# Antibody Fv variants against a Bacillaceae galectin

The target was a galectin from Bacillaceae: MLTEADAFRKDGFITVVLFGRLPTPCDEVVVLGYYPANEFGPARVFLREGRKPGMENMFCIQTLGKIWSINRIIPDRYSPIVEIYINDQLVREIRVIEFTELGFHNLH

The starting Fv, numbered sequentially along each chain, was: VH: EVQLVQSGAEVKKPGESLKISCKGSGYTSTPQSTGWVRQMPGKGLEWMGIIYTGAGFIRYSPSFQGQVTISADKSISTAYLQWSSLKASDTAMYYCARKGQSPRMRKTLLYWGQGTLVTVSS VL: QSVLTQPPSVSGAPGQRVTISCTGSSSNIGGGSAVHWYQQLPGTAPKLLIYGNNYRASGVPDRFSGSKSGTSASLAITGLQSEDEADYYCQSFIRSQWIWVFGGGTKLTVL

Folding the sequences together gives this model.
């Protein structure tokens, strides 16, 4: 479960910071890939969230799993957003906040 | 199935304000983006701008920057196109369109509204 | 004055093959941006026909095909039919400005 997502650009690199909580202790989150914008879409991060391998049909203690965090750096000068996919579903669009030197801002 | 339904045709006078709408259905919990396209009588398609409602980001075509306002209300899956003061040259068909949901279709205009005819005359 | 240049019109007889060109520049098609094609039948909204240079949208017959090379793209229609009479638009994307651009449109007439 994705709970927080932020993205910032500095010097042509987007830092993506994601936080979430696993549904159960038997689950995991894995980064499948992260990519700059291309001819098909904005910058994007692909995650898999699901049961750990070998636990697909296991009984699991019905309590929340661990808090997770993911930090990735994407070389991208132009994408105004980052798309976050979990299990092939687009779950979040994040605005990229422009970090500026000497007071420049992405407003305008 | 995804459907976009636009507000009805408008007949206006120069100087009047106008806000037209584009309501989407068939989307569930995914973020949405909505583009606007103008087609003047007998002319081609012109991209006006796009709003990314999940990110709160709006990009206007340079030709339309400052000429119109794009907005959205994501709670009702509706995007808006607005003029503060219409001109006769704003007479056109206006389409809303939304991008495809698959990774290969993010830069496409897959779903289209039926269009809203705006007529501005004295 | 479209960023993407299309011929204003093309024509063909039933059963023939026609092509519609879309010429851009290094800032769009030549910069790696995909080309998409739309069909607009008279009195209707545009409909996505080809996306990602050469993929057909759902329900589009395989007699429609797309290609891209260098700064240009092409839509080909084989086995031309009377219902193919429509306006056709190419569309691309300029990443550095984050804008969408359409070609000027091509009217296809079936003789």
């Amino acid at each position: 479960m994705l709970t927080e997502a932020d993205a910032f650009r500095k010097d042509g690199f987007i830092t993506v910071v994601l936080f979430g909580r696993l549904p159960t202790p038997c689950d995991e989150v894995v980064v499948l890939g992260y990519y700059p914008a291309n001819e098909f879409g904005p910058a994007r991060v692909f995650l898999r969230e699901g049961r750990k391998p070998g636990m697909e049909n296991m009984f699991c203690i019905q309590t929340l799993g661990k808090i997770w965090s993911i930090n990735r750096i994407i070389p991208d000068r132009y994408s105004p957003i980052v798309e976050i996919y979990i299990n092939d579903q687009l779950v979040r669009e994040i605005r990229v906040i422009e970090f500026t030197e000497l007071g420049f801002h992405n407003l305008h | 199935e995804v459907q976009l339904v636009q507000s009805g045709a408008e007949v206006k006078k120069p100087g009047e304000s106008l806000k037209i709408s584009c309501k989407g259905s068939g989307y569930t919990s995914t973020p949405q983006s909505t583009g606007w396209v103008r087609q003047m009588p007998g002319k081609g398609l012109e991209w006006m701008g796009i709003i990314y409602t999940g990110a709160g980001f709006i990009r206007y075509s340079p030709s339309f920057q400052g000429q119109v306002t794009i907005s959205a209300d994501k709670s009702i899956s509706t995007a808006y196109l607005q003029w503060s003061s219409l001109k006769a040259s704003d007479t056109a068909m206006y389409y809303c369109a939304r991008k495809g949901q698959s990774p290969r279709m993010r830069k496409t205009l897959l779903y289209w509204g039926q269009g809203t005819l705006v007529t501005v005359s004295s | 004055q479209s960023v993407l240049t299309q011929p204003p019109s093309v024509s063909g007889a039933p059963g023939q093959r026609v092509t519609i060109s879309c010429t851009g520049s290094s800032s769009n098609i030549g910069g790696g941006s995909a080309v998409h094609w739309y069909q607009q039948l008279p009195g209707t909204a545009p409909k996505l026909l080809i996306y990602g240079n050469n993929y057909r949208a759902s329900g589009v017959p395989d007699r429609f095909s797309g290609s891209k090379s260098g700064t240009s793209a092409s839509l080909a229609i084989t086995g031309l039919q009377s219902e193919d009479e429509a306006d056709y638009y190419c569309q691309s994307f300029i990443r550095s400005q984050w804008i969408w651009v359409f070609g000027g449109g091509t009217k296809l007439t079936v003789l």

All structures and binding effects described here were computed, and experiments would be needed to confirm them.

## The heavy-chain loops

Heavy K107Q gave a better predicted binder than the starting design. The lysine, in CDR-H3, had made no consistent contact with the target, whereas glutamine rested against the target loop residues F40 and G41. Light R95 also gained contact with target A37. A shorter, uncharged side chain may have settled more easily against this loop. The mutant became the current lead.

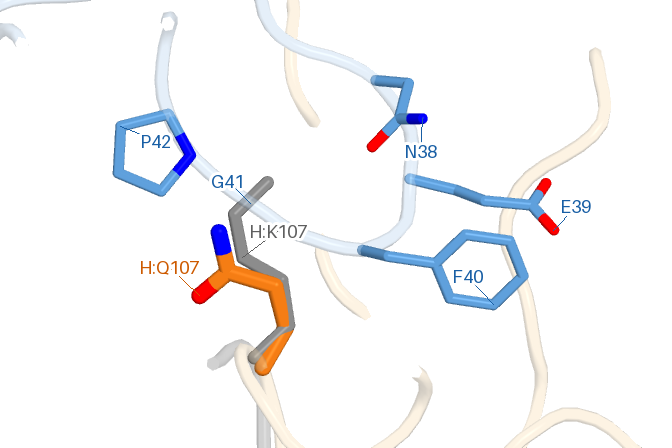
Heavy K107Q beside target N38 to P42, with the old side chain in gray, the new one in orange and target residues in blue. Here and below, any dashes link polar atoms that lie close in one sampled model; only those that persist from model to model count as bonds in the text.

Heavy F57V, in CDR-H2, was predicted to be beneficial and was carried forward. Valine met the same target residues as phenylalanine had (P80, I81 and R95), while light R95 lost contact with target N38. A small branched side chain apparently sufficed here, although the contacts did not explain the gain.

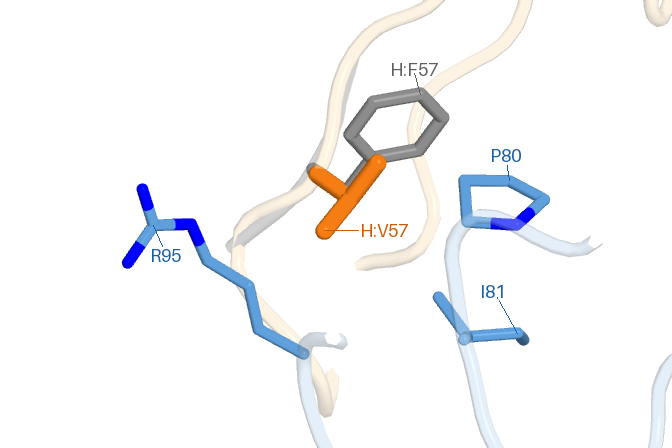
Heavy F57V with target P80, I81 and R95.

Heavy T30G was predicted to be neutral, leaving the current lead unchanged. This CDR-H1 position only grazed target L90 with either residue, so there was probably little to lose by removing the side chain.

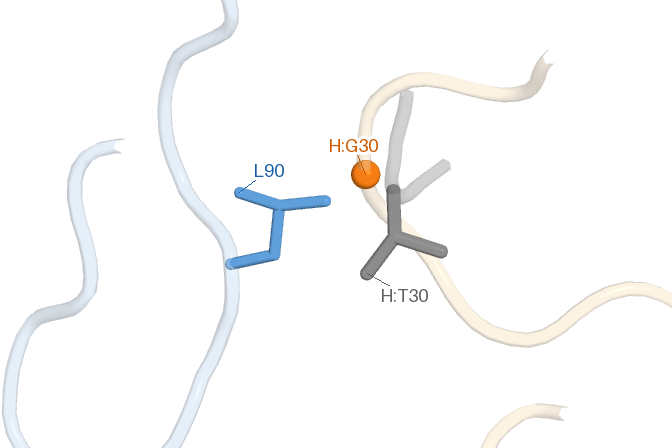
Heavy T30G beside target L90.

Heavy Y52F produced a poorer predicted binder and was dropped. Both aromatic rings lay against target I81 and E93, but other contacts disappeared: heavy A55 with target I81, heavy R106 with target F40, and a salt bridge from heavy K99 to target E83. The tyrosine hydroxyl may have helped position CDR-H2 and its neighbors, though no hydrogen bond from it to the target was evident.

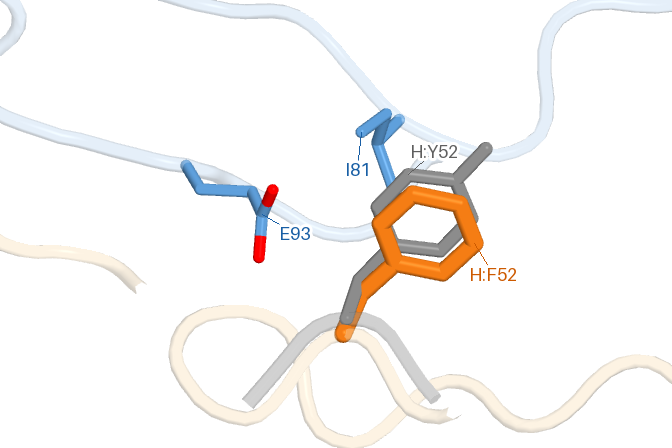
Heavy Y52F with target I81 and E93.

## CDR-L3 together with the heavy chain

The combination of heavy P103T, light R95I and light W98F was predicted to be deleterious. Heavy T103 sat more closely against target F40 than proline had. However, light I95 touched only target N38, giving up arginine's contacts with target A37 and Y78 and its hydrogen bond to the A37 backbone. The smaller ring of light F98 also lost A37 and Y78. Reduced coverage of that patch was a plausible cause, but no single mutation could be blamed, and none was kept.

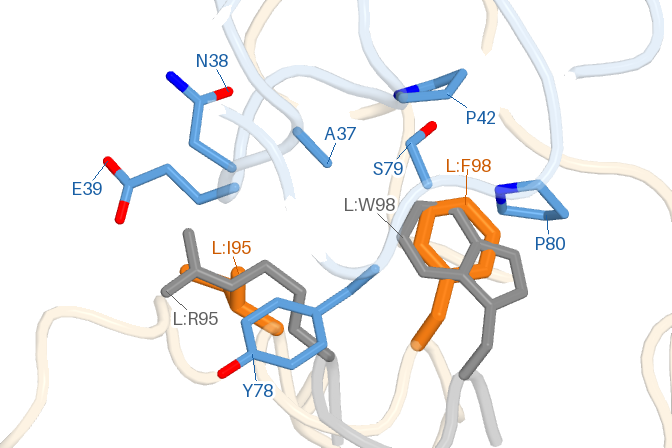
Light W98F and R95I with target A37 to E39, P42 and Y78 to P80.

A mutant carrying heavy P31N, heavy R104G and light R95I was predicted to bind about as well as the current lead, which stayed in place. Heavy P31 had lain along target L90 to E93, whereas asparagine merely brushed L90. Heavy G104 retained little of arginine's contact with target F40. Light I95 again lacked the hydrogen bond but this time reached target A37, N38 and Y78. None of the three original side chains appeared indispensable.

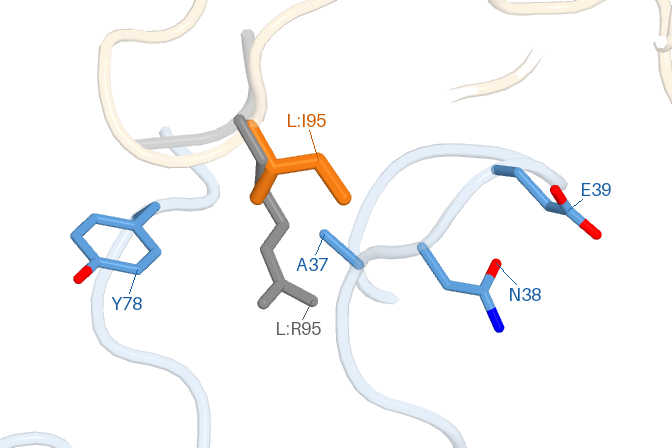
Light R95I with target A37, N38, E39 and Y78.

Together, heavy A55Q, heavy R59Y and light W98T made a far poorer predicted binder and were discarded. The mutant could not be placed reliably on the target, so its contacts were unknown. In the current lead, heavy A55 nestled among target I81, E93, I94 and R95, light W98 covered target A37, P42 and Y78 to P80, and heavy R59 was marginal. Crowding at the alanine site or loss of the large indole could each have contributed.

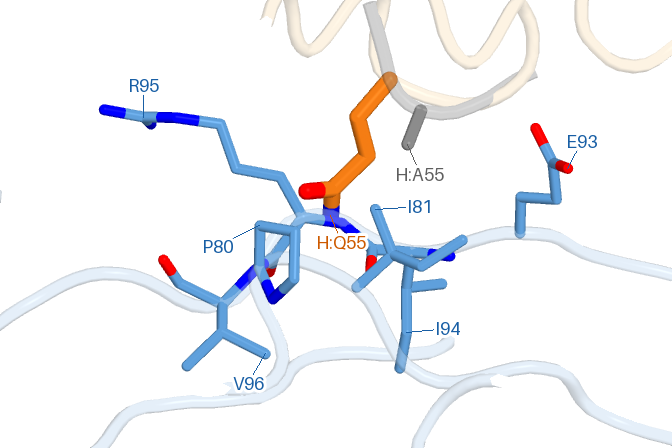
Heavy A55Q laid onto the earlier design's pose, with target P80, I81 and E93 to V96.

## Contacts around target Y85 and Y78

The predicted effect of heavy R106S was neutral, and it was not adopted. Arginine had touched target F40, G41 and Y85 and hydrogen-bonded to Y85, but it also lay near the positively charged target R44. Serine formed a hydrogen bond to target E83 and a main-chain one with F40, while heavy P103 gained contacts with target R44, F46 and Y85. These gains and the relief of charge repulsion may have offset the losses.

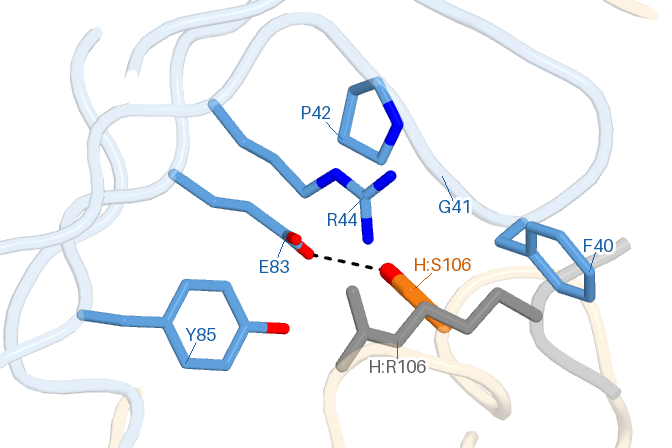
Heavy R106S with target F40 to P42, R44, E83 and Y85.

Light S96F was predicted to be deleterious and was set aside. Either residue contacted target Y78, so the ring found no new partner. Neighboring light R95 gained target N38 but lost its hydrogen bond to the A37 backbone, and heavy R106 lost target F40 and G41. The added bulk may have shifted the surrounding interface.

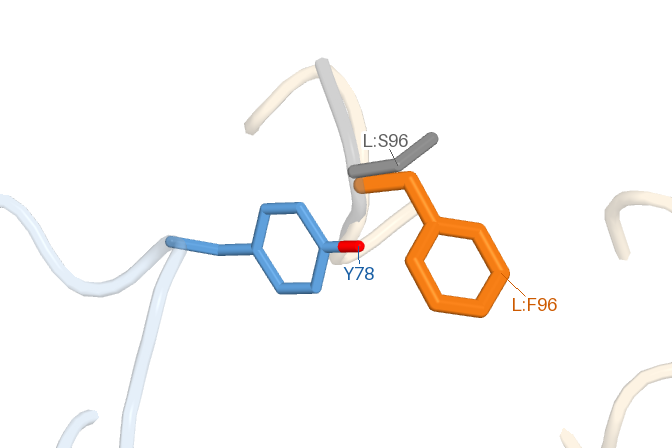
Light S96F beside target Y78.

## CDR-H2 and the target strand at E93

Heavy Y52R, heavy A55E and light S96I were predicted to be strongly deleterious in combination and were not retained. No dependable binding pose emerged. Heavy Y52 and A55 had both leaned on target I81 and E93, and light S96 on target Y78. Placing charges beside the hydrophobic I81, including a glutamate near the acidic E93, might have been costly, but the individual effects could not be separated.

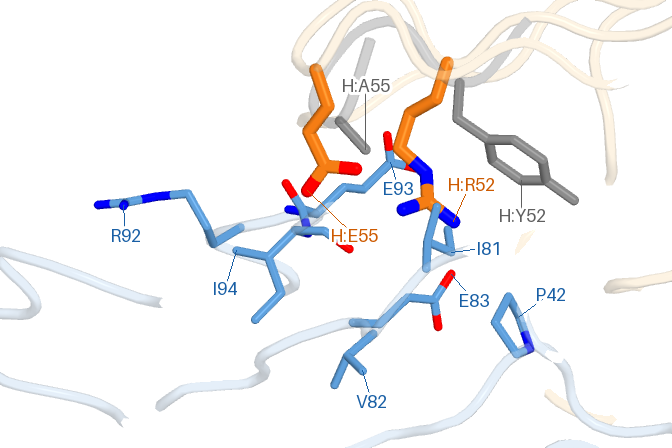
Heavy A55E and Y52R laid onto the earlier design's pose, with target P42, I81 to E83 and R92 to I94.

Heavy A55M alone yielded a far poorer predicted binder and was rejected. Alanine had combined close packing with a backbone hydrogen bond to target E93, whereas the methionine mutant had no trustworthy placement. Because methionine is also nonpolar, size was the likeliest problem. That reading agreed with the earlier mutants containing glutamine or glutamate at this position.

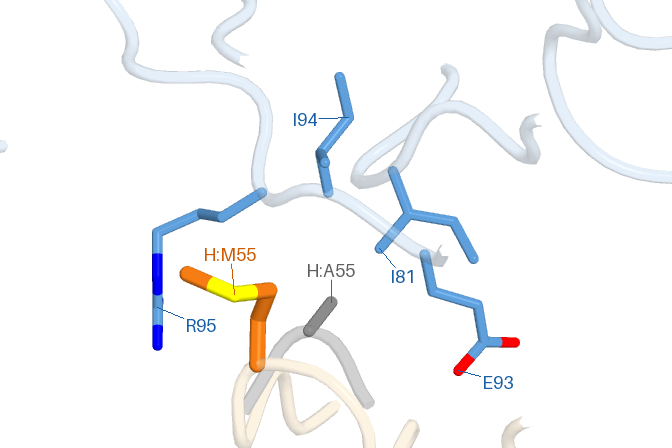
Heavy A55M with target I81, E93, I94 and R95.

## The target loop around F40 and other contact sites

Heavy Q107V left predicted binding about the same, and glutamine was retained. Valine touched target E39 and F40 in place of G41. Heavy K99 lost its salt bridge to target E83, and heavy R106 lost both its contact with target G41 and its unfavorable proximity to target R44. These changes apparently balanced out.

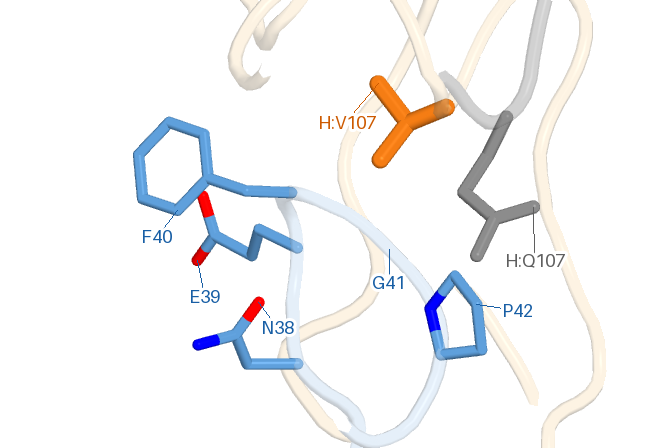
Heavy Q107V beside target N38 to P42.

Combining heavy P31D, heavy R104W and light A34V gave a better predicted binder, which became the current lead. In CDR-L1, valine packed against target E39 and F40, where alanine had scarcely reached E39. Heavy W104 kept arginine's contact with target F40, now pairing two aromatic side chains.

Heavy D31 retained only target L90 from proline's packing and brought a negative charge near target E93. Its neighbors engaged more, however: heavy T30 hydrogen-bonded to the L90 backbone and touched target V91, and heavy S33 hydrogen-bonded to E93. Heavy R106 lost its packing with target F40 and its bond to Y85, but no longer lay near R44. The predicted gain could be credited only to the three mutations together.

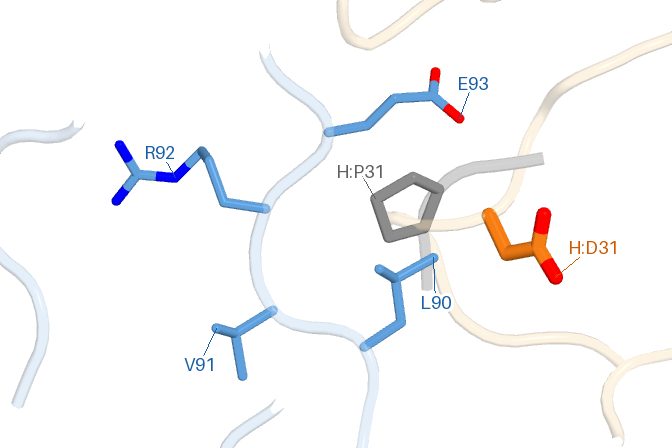
Heavy P31D with target L90 to E93.

Heavy Q107H was predicted to be neutral and was not taken forward. Like glutamine in the current lead, histidine contacted target E39, F40 and G41 and hydrogen-bonded to the G41 backbone. A bond to the target N38 backbone replaced the main-chain bond with F40, and heavy K99 gained a salt bridge to target E93. The two polar side chains seemed to fill much the same role.

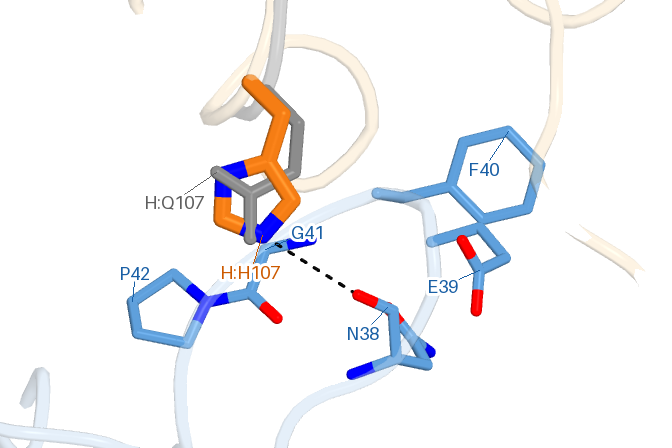
Heavy Q107H beside target N38 to P42.

The mutant with heavy A55S, heavy R106S and light W98F was a far poorer predicted binder and did not replace the current lead. Heavy S55 lost target I81 and the main-chain pairing with E93. Heavy S106 hydrogen-bonded to target F40 and R44 but lacked arginine's salt bridge to E83. Light F98 again failed to reach target A37 and Y78. Heavy Q107 and light R95 also lost interactions, which a few gains elsewhere apparently did not offset. Heavy R106S alone had been neutral, suggesting a larger role for the other two mutations, although that comparison involved an earlier lead.

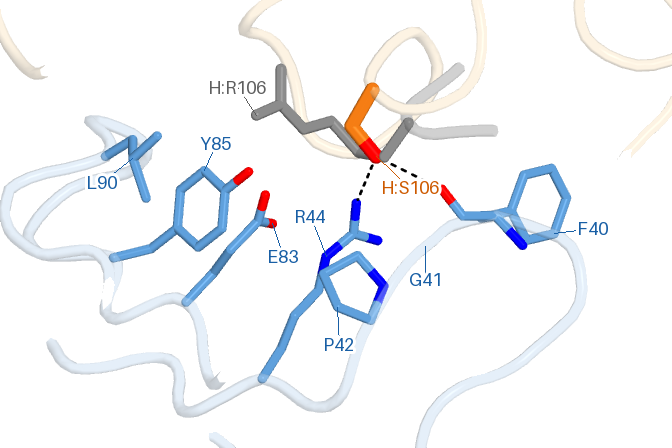
Heavy R106S with target F40 to P42, R44, E83, Y85 and L90.

## The whole interface

The best design carried heavy P31D, F57V, R104W and K107Q with light A34V, and was a far better predicted binder than the start, with a confidently modelled interface.

Its sequence was: VH: EVQLVQSGAEVKKPGESLKISCKGSGYTSTDQSTGWVRQMPGKGLEWMGIIYTGAGVIRYSPSFQGQVTISADKSISTAYLQWSSLKASDTAMYYCARKGQSPWMRQTLLYWGQGTLVTVSS VL: QSVLTQPPSVSGAPGQRVTISCTGSSSNIGGGSVVHWYQQLPGTAPKLLIYGNNYRASGVPDRFSGSKSGTSASLAITGLQSEDEADYYCQSFIRSQWIWVFGGGTKLTVL

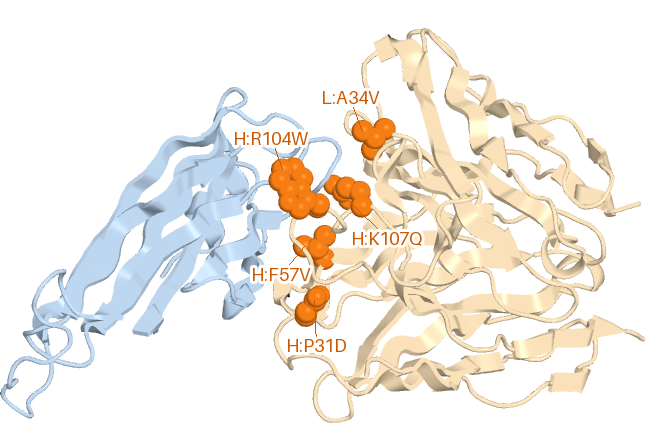
The final complex, with the target in pale blue, the binder in pale orange and side chains that differ from the start as orange spheres.

Against target I81 and E93 to R95, the predictions favored a compact CDR-H2 surface: alanine at heavy 55, tyrosine at heavy 52 and valine at heavy 57. The target loop from E39 to G41 suited an uncharged residue at heavy 107, where glutamine, valine and histidine performed similarly. Heavy W104 and light V34 on that loop, and heavy D31 beside target L90, were supported only as a set. Light W98 spanned target A37, P42 and Y78 to P80, and every mutant lacking it was a poorer predicted binder, though it was never changed alone. Heavy 30 and 106 tolerated smaller residues in an earlier lead.

The predictions argued most strongly against enlarging heavy 55, and also against removing the heavy Y52 hydroxyl or placing a bulky ring at light 96.